Mutating a minibinder against archaeal transcription factor E

The target was transcription factor E from Archaea: MNKKISRSRGKKVVKKRAEVKKNPHPKPSDDPVLMDILIRIAGERGYEIAKELMGNEITDEEIANRMGIRVNLVRKVLYSLYENRVVSYHRVRDEHSGWYVYYWRIEPERAREYFDNNKRQLIQKLEDRLDTERSTNFFSCGNGDPKLPFELAAENDFKCPRCGDKLEPYDNSSVITALERQIELLRHHLMES

The starting design was a 63-residue minibinder: NKEELKKYLEEELEELRKEIKELFKYFDDEDDDDDDEDYQATRNALMDALDEYVEVKEELAKL

A model of the two together, with the target as the first chain:
């Protein structure tokens, strides 16, 4: 039995456009921080789907219909946006089918707050790491194995626990410089939002 | 105690991640038949698991 995709796959485009004009669409390009978040999570497709969410709640089926793409593609993007707090949903059981209908909406303020908090937590982790790197004498075998603080190196008789080679004092100044630069970049992005 | 709660939540998160991964395999198929009872049950299970995943991540972030 041949599974020929019989017809609608090909060139069926036009009728859907006549039913789009129920609600005004605000311009999402007026929020460059939100646009950057959308592109990072789901690429240009995520941005396009988020544009359909501006203004009013809308079903995933209607988004797919308006964009002329498969509904499962829309759903996968929406699930990723949901995981990242960019969208939310509620669902209603349809009395006739017994199935749920999912209504989606964009949450731009929650997304911004979520990503700002993530940046703050990352900055804190990097600052903690930087404090450790500045205050600790490290030792390394030079073979790419993890470096050890003095106390652990001494407990191992200054031998790498992974490869057995001698542990020598490690100059971590390049690590410190990299951490300082990363923290500065993150703080700059946080201030711009 | 916070360390025991953190470990518990991390274990819950890992179990949910595995469940979500398995449920997503069903949706790699090109068939999107909304009238299929198995399709709809799988979709609801996926959304329930995603809801719980987000909740656990929020709780973990507070620790």
């Amino acid at each position: 039995m041949n599974k020929k995709i019989s017809r609608s796959r090909g060139k069926k485009v036009v009728k859907k456009r006549a039913e789009v004009k129920k609600n005004p669409h605000p311009k999402p390009s007026d929020d460059p921080v939100l646009m950057d978040i959308l592109i990072r999570i789901a690429g240009e497709r995520g941005y396009e789907i988020a544009k359909e969410l501006m203004g009013n709640e809308i079903t995933d089926e209607e988004i797919a219909n308006r964009m002329g793409i498969r509904v499962n593609l829309v759903r996968k993007v929406l699930y990723s946006l949901y995981e990242n707090r960019v969208v939310s949903y509620h669902r209603v059981r349809d009395e006739h089918s017994g199935w749920y209908v999912y209504y989606w909406r964009i949450e731009p303020e929650r997304a911004r707050e979520y990503f700002d908090n993530n940046k703050r937590q990352l900055i804190q982790k990097l600052e903690d790491r930087l404090d450790t790197e500045r205050s600790t004498n490290f030792f390394s075998c030079g073979n790419g194995d993890p470096k050890l603080p003095f106390e652990l190196a001494a407990e191992n008789d200054f031998k790498c626990p992974r490869c057995g080679d001698k542990l020598e004092p490690y100059d971590n100044s390049s690590v410190i410089t990299a951490l300082e630069r990363q923290i500065e970049l993150l703080r700059h992005h946080l201030m711009e939002s | 105690n916070k360390e025991e709660l953190k470990k518990y939540l991390e274990e819950e998160l890992e179990e949910l991640r595995k469940e979500i991964k398995e449920l997503f395999k069903y949706f790699d198929d090109e068939d999107d038949d909304d009238d299929d009872e198995d399709y709809q049950a799988t979709r609801n299970a996926l959304m329930d698991a995603l809801d719980e995943y987000v909740e656990v991540k929020e709780e973990l972030a507070k620790l």

Every structure and every effect on binding described here came from computation, and none was measured in an experiment.

1. With the mutation of binder glutamate 30 to threonine, the complex was predicted to stay about as stable as before. This loop residue had hydrogen-bonded through its backbone to the target's Arg70, and as threonine it did the same with the target's Asn72. Since the main chain made the contact in both cases, the side chain probably mattered little. The starting sequence remained the working design.

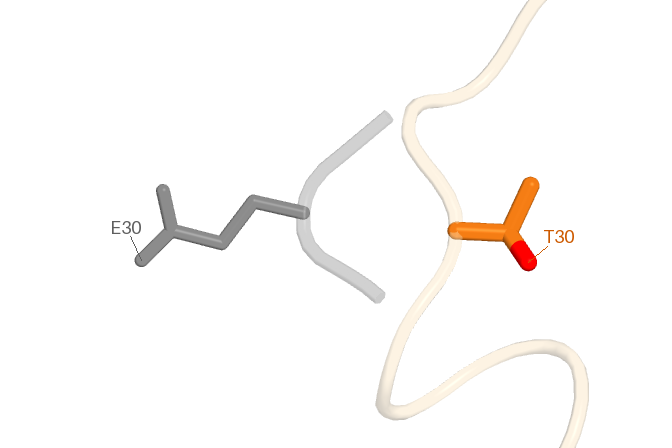
Binder glutamate 30 (gray) to threonine (orange), with the old binder laid onto the new pose and no target residue, blue in close-ups, near enough to be drawn. Only one of the repeated predictions is pictured each time, with dashes for its possible hydrogen bonds; the text counts only contacts that most of the models share.

2. Once methionine 47 was changed to proline, the design became a far weaker binder in the prediction. Met47, in the middle of the second helix, had nestled among the target's Tyr79, Tyr89, Tyr102 and Trp104, whereas the mutant could not be placed reliably on the target. Proline lacks both the reach of methionine and the amide hydrogen that a helix needs, so it probably vacated this aromatic pocket and distorted the helix as well. Methionine was kept.

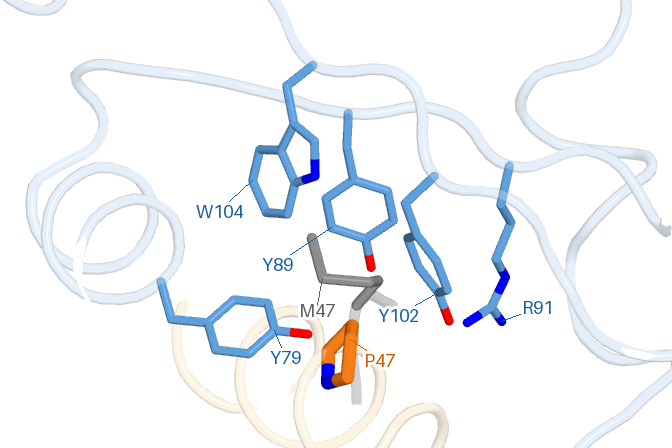
Binder methionine 47 to proline, with the target's Tyr79, Tyr89, Arg91, Tyr102 and Trp104.

3. Leucine 46 to methionine in the binder: likely a better binder than the working design. Both side chains lay against the target's Tyr79 from the second helix, and the longer, more flexible methionine may have fitted the ring better. The loop contacts changed too. Binder Asp29 gained a backbone hydrogen bond to the target's Arg70, and binder Asp31 bonded to the backbone of the target's Val71, while binder Asp32 lost touch with that valine. Met46 entered the working design.

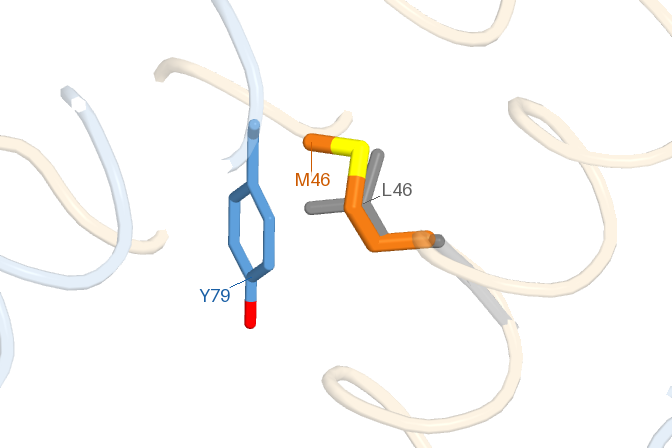
Binder leucine 46 to methionine beside the target's Tyr79, with the old binder laid onto the new pose.

4. Owing to two binder mutations, glutamate 30 to leucine and valine 54 to glutamate, the modelled complex weakened sharply. In the working design, the backbone of Glu30 had bonded to the target's Asn72, and Val54 in the second helix had rested on the target's Tyr82. No dependable arrangement of the complex emerged for the mutant. A carboxylate would seem a poor replacement for valine against an aromatic ring, but neither mutation was tested alone, and both were dropped.

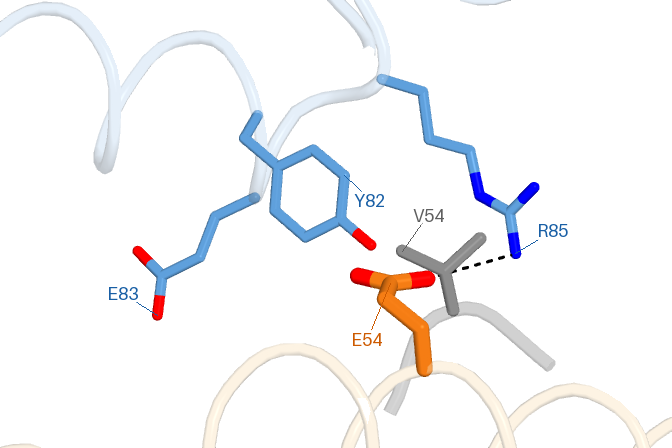
Binder valine 54 to glutamate, with the target's Tyr82, Glu83 and Arg85.

5. Once arginine 43 was mutated to tyrosine, the binder was expected to bind far more weakly. From the second helix, Arg43 had formed a salt bridge with the target's Asp60 and lain along its Tyr102 and Arg75, despite sharing the latter's charge. With tyrosine there was no convincing binding mode. A neutral ring cannot make that salt bridge, which suggested that the attraction to Asp60 outweighed the nearby repulsion. Arginine stayed.

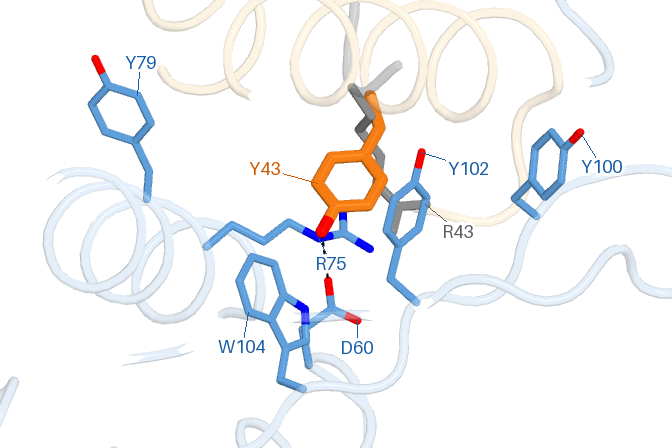
Binder arginine 43 to tyrosine, with the target's Asp60, Arg75, Tyr79, Tyr100, Tyr102 and Trp104.

6. Aspartate 31 to glutamate and methionine 46 to leucine in the binder: likely a poorer binder than the working design. In the loop, Asp31 had touched the target's Arg70 and Asn72 and hydrogen-bonded to the backbone of its Val71 and Asn72. Glutamate, one methylene longer, found no lasting partner, while Leu46 still met the target's Tyr79. Binder Phe27 and Asp29 also lost their respective contacts with the target's Lys76 and Arg70. Because the pair both disturbed the loop and reversed an earlier gain, either mutation could have contributed. Neither was retained.

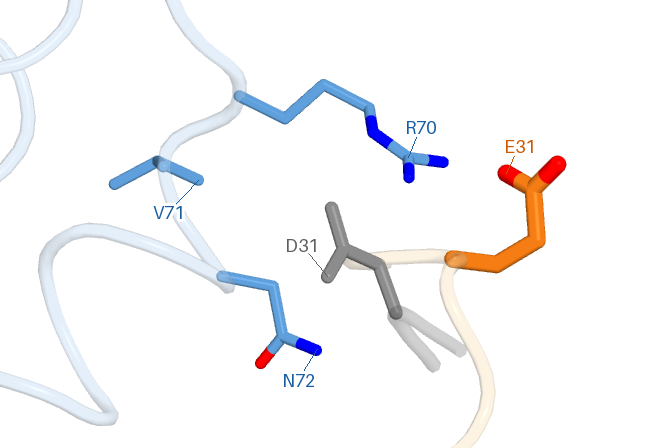
Binder aspartate 31 to glutamate, with the target's Arg70, Val71 and Asn72.

7. Owing to the mutation of binder aspartate 31 to isoleucine, the complex was predicted to weaken. Isoleucine only grazed the target's Lys4, Ile5, Arg70 and Asn72, and its hydrocarbon side chain could not reproduce the aspartate's hydrogen bonds to the target backbone. Binder Glu30 picked up a backbone bond to the target's Arg70, and binder Asp32 settled against the target's Val71, but these apparently did not compensate. The working design kept Asp31.

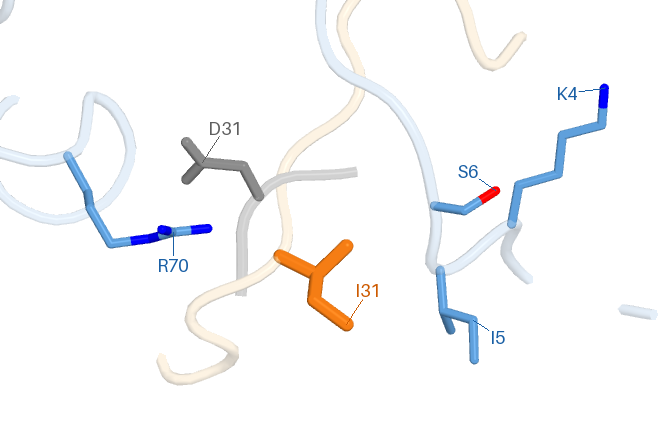
Binder aspartate 31 to isoleucine near the target's Lys4, Ile5, Ser6 and Arg70, with the old binder laid onto the new pose.

8. Once glutamate 19 was changed to alanine, predicted binding was neither tighter nor weaker. This position in the binder's first helix had no persistent contact with the target in either form. The binder nevertheless shifted, so that its Asp29 and Asp31 let go of the target's Arg70, and Asp31 also lost its bond to the backbone of the target's Val71. Those particular loop contacts therefore seemed dispensable. The mutation was not carried forward.

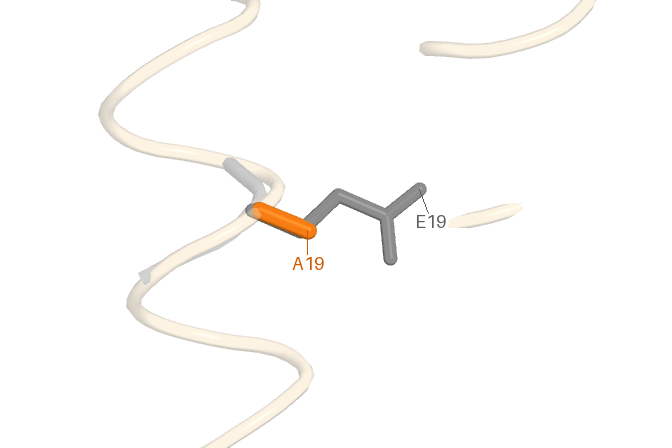
Binder glutamate 19 to alanine, with the old binder laid onto the new pose and no target residue close enough to be drawn.

9. Arginine 43 to threonine in the binder: likely a far poorer binder than the working design. Threonine still touched the target's Tyr102 but reached neither its Asp60 nor its Arg75. The binder moved, trading contacts with the target's Lys76 and Arg70 for new ones with its Asn72, Arg75 and Tyr100. A small neutral residue had now fared as poorly as a large one, again pointing to the salt bridge, although threonine's low helix propensity may have added to the cost. Arg43 was retained.

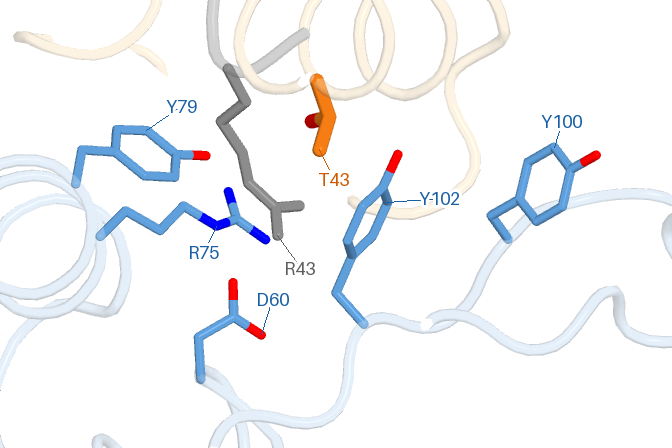
Binder arginine 43 to threonine, with the target's Asp60, Arg75, Tyr79, Tyr100 and Tyr102.

10. Owing to the mutation of binder aspartate 34 to asparagine, the modelled complex strengthened. This loop aspartate had paired with the target's Arg75 in the starting design, but in the working design it merely sat near the like charge of the target's Glu61. Asparagine made no stable contact, so the gain plausibly came from removing that repulsion. It came even though binder Asp29 lost its bond to the target's Arg70 and binder Leu50 parted from the target's Glu83. Asn34 joined Met46 in the working design.

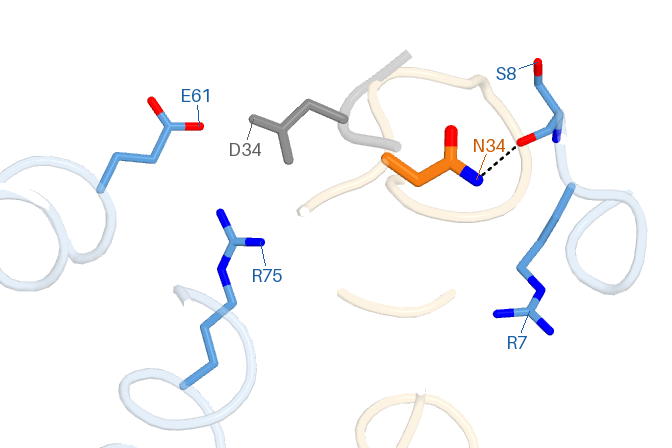
Binder aspartate 34 to asparagine, with the target's Arg7, Ser8, Glu61 and Arg75.

11. Once leucine 50 to glutamate and alanine 61 to glycine were introduced, the binder's computed affinity fell steeply. Leu50, in the second helix, had covered the target's Tyr79 and Tyr82. Glutamate kept only Tyr82 and brought a negative charge close to the target's Glu83. Near the helix end, Gly61 lost alanine's faint contact with the target's Gln121. The binder shifted, its Phe27 leaving the target's Lys76 and Tyr79 as its Arg43 gained a hydrogen bond to that tyrosine. Placing a charge in a hydrophobic patch seemed the likelier cause, but glycine could also have frayed the helix. Both mutations were discarded.

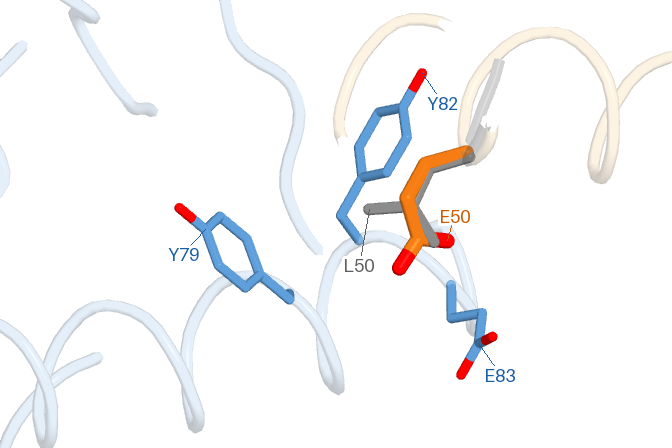
Binder leucine 50 to glutamate near the target's Tyr79, Tyr82 and Glu83, with the old binder laid onto the new pose.

12. Arginine 43 to tyrosine, now in the binder carrying Asn34: likely a far poorer binder than the working design. This time the mutant could be placed, with Tyr43 hydrogen-bonding to the target's Asp60 and lying against its Arg75 and Tyr102. The binder sat differently, however. Its Ile20, Phe24 and Asp28 made new contacts, while its Phe27 came away from the target's Lys76 and Tyr79 and its Tyr39 lost a hydrogen bond to the target's Asn72. A neutral hydrogen bond was apparently no substitute for the charged pair, and the working design was unchanged.

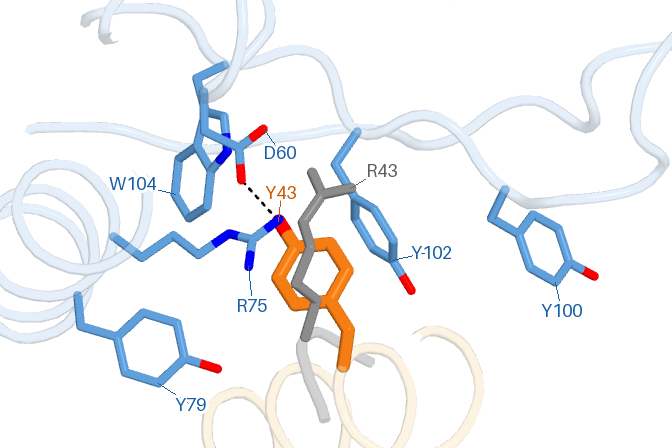
Binder arginine 43 to tyrosine, shown among the target's Asp60, Arg75, Tyr79, Tyr100, Tyr102 and Trp104.

13. Owing to the mutation of binder phenylalanine 27 to valine, the complex was predicted to weaken. From the first helix, the phenyl ring had spanned the target's Asn72, Lys76 and Tyr79, whereas valine only brushed Asn72. The binder also moved, and its Met47 lost contact with the target's Tyr82. Valine was probably too short to bridge the gap to this surface, and Phe27 stayed.

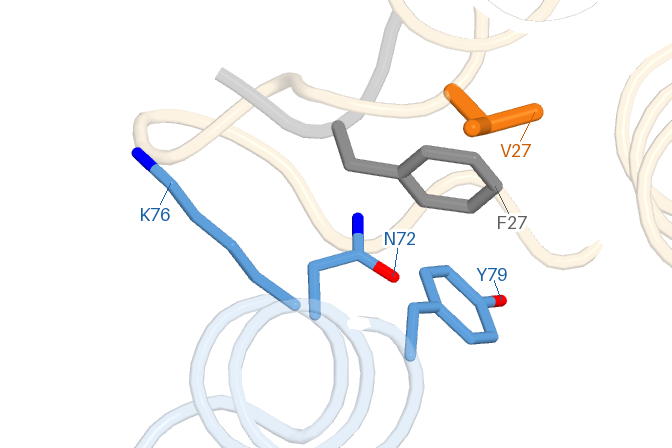
Binder phenylalanine 27 to valine, with the target's Asn72, Lys76 and Tyr79.

14. Once glutamine 40 to histidine and lysine 57 to glutamate were introduced into the second helix, the binder was predicted to bind more tightly. His40 leaned on the target's Trp99, as glutamine had. Lys57 had scarcely reached the target's Arg85 and Tyr114, but glutamate formed a salt bridge with the arginine and both hydrogen-bonded to and rested against the tyrosine. In the adjusted pose, binder Asp32 also engaged the target's Arg70 and the backbone of its Val71. The charge reversal offered the more obvious explanation, though its effect was never separated from that of the histidine. Both mutations entered the working design.

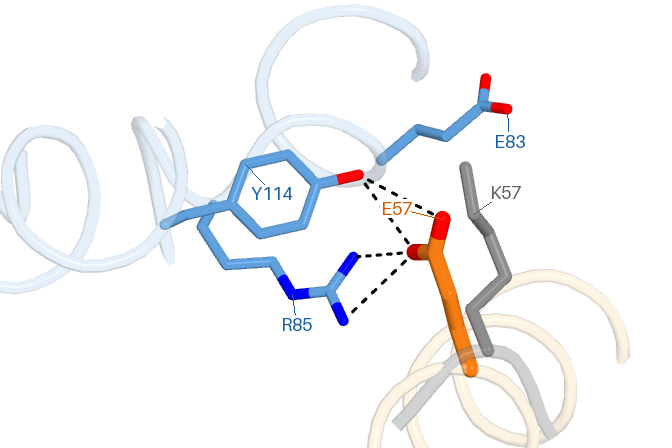
Binder lysine 57 to glutamate, with the target's Glu83, Arg85 and Tyr114.

15. Arginine 43 to tyrosine and asparagine 44 to alanine in the binder: likely a poorer binder than the working design. Tyr43 again replaced the salt bridge to the target's Asp60 with a hydrogen bond, and it contacted the target's Arg75, Tyr79 and Tyr102. Asn44 had lain against the target's Tyr100 and hydrogen-bonded to its Tyr102, while alanine only skimmed those rings and the target's Arg91. The binder shifted, and its Phe27, Tyr39 and Met47 each lost some packing. The penalty was smaller than for tyrosine alone, but the working design had changed too, so this did not show that alanine helped. Neither mutation was kept.

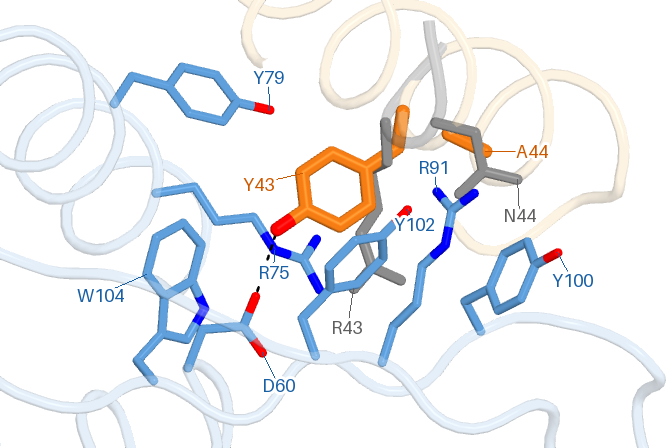
Binder arginine 43 to tyrosine and asparagine 44 to alanine, with the target's Asp60, Arg75, Tyr79, Arg91, Tyr100, Tyr102 and Trp104.

The best design overall was mutant 14: NKEELKKYLEEELEELRKEIKELFKYFDDEDDDNDDEDYHATRNAMMDALDEYVEVEEELAKL

It combined aspartate 34 to asparagine, glutamine 40 to histidine, leucine 46 to methionine and lysine 57 to glutamate. It was predicted to bind far better than the starting design, and its interface was modelled with confidence.

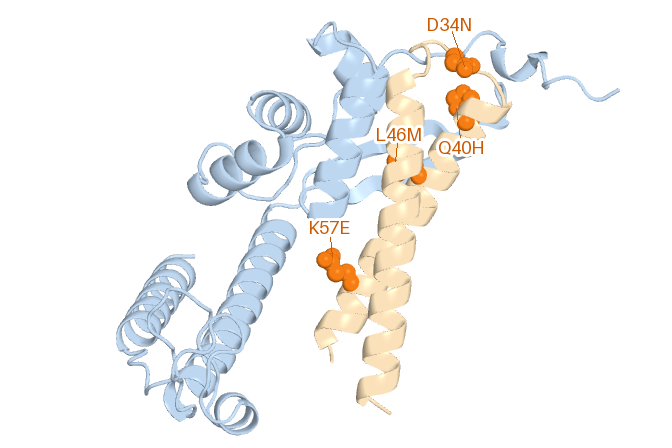
The whole final complex, with the target in pale blue, the binder in pale orange and the side chains that differ from the start as orange spheres.

Taken together, the predictions favored a binder that laid sizeable hydrophobic side chains over the target's aromatic surface. Binder Phe24, Phe27, Met46, Met47 and Leu50 converged on the target's Tyr79, with Met47 also reaching its Tyr82, Tyr89, Tyr102 and Trp104, and binder Val54 extended the patch over Tyr82. Methionine was preferred to leucine at binder position 46, and phenylalanine to valine at 27.

Around that core, the predictions favored complementary charges, most clearly arginine at binder position 43 opposite the target's Asp60. They also favored a neutral residue at 34, near the target's Glu61, and glutamate at 57, tested only alongside His40, facing the target's Arg85 and Tyr114. In the final model, binder Asp28 paired with the target's Lys76, binder Asp48 with its Arg91, and binder Glu58 with its Arg85 and Arg110, while binder Tyr39, Asn44 and Asp51 supplied hydrogen bonds, although none of these was probed individually. In the binder's loop, aspartate suited position 31 better than isoleucine did, whereas position 30 tolerated threonine.

The changes to avoid in the binder, by these predictions, were a neutral replacement for Arg43, proline within the second helix at 47, a small side chain at 27 and a hydrophobic one at 31. Acidic residues at the hydrophobic positions 50 and 54 also looked unfavorable, though that evidence came only from double mutants.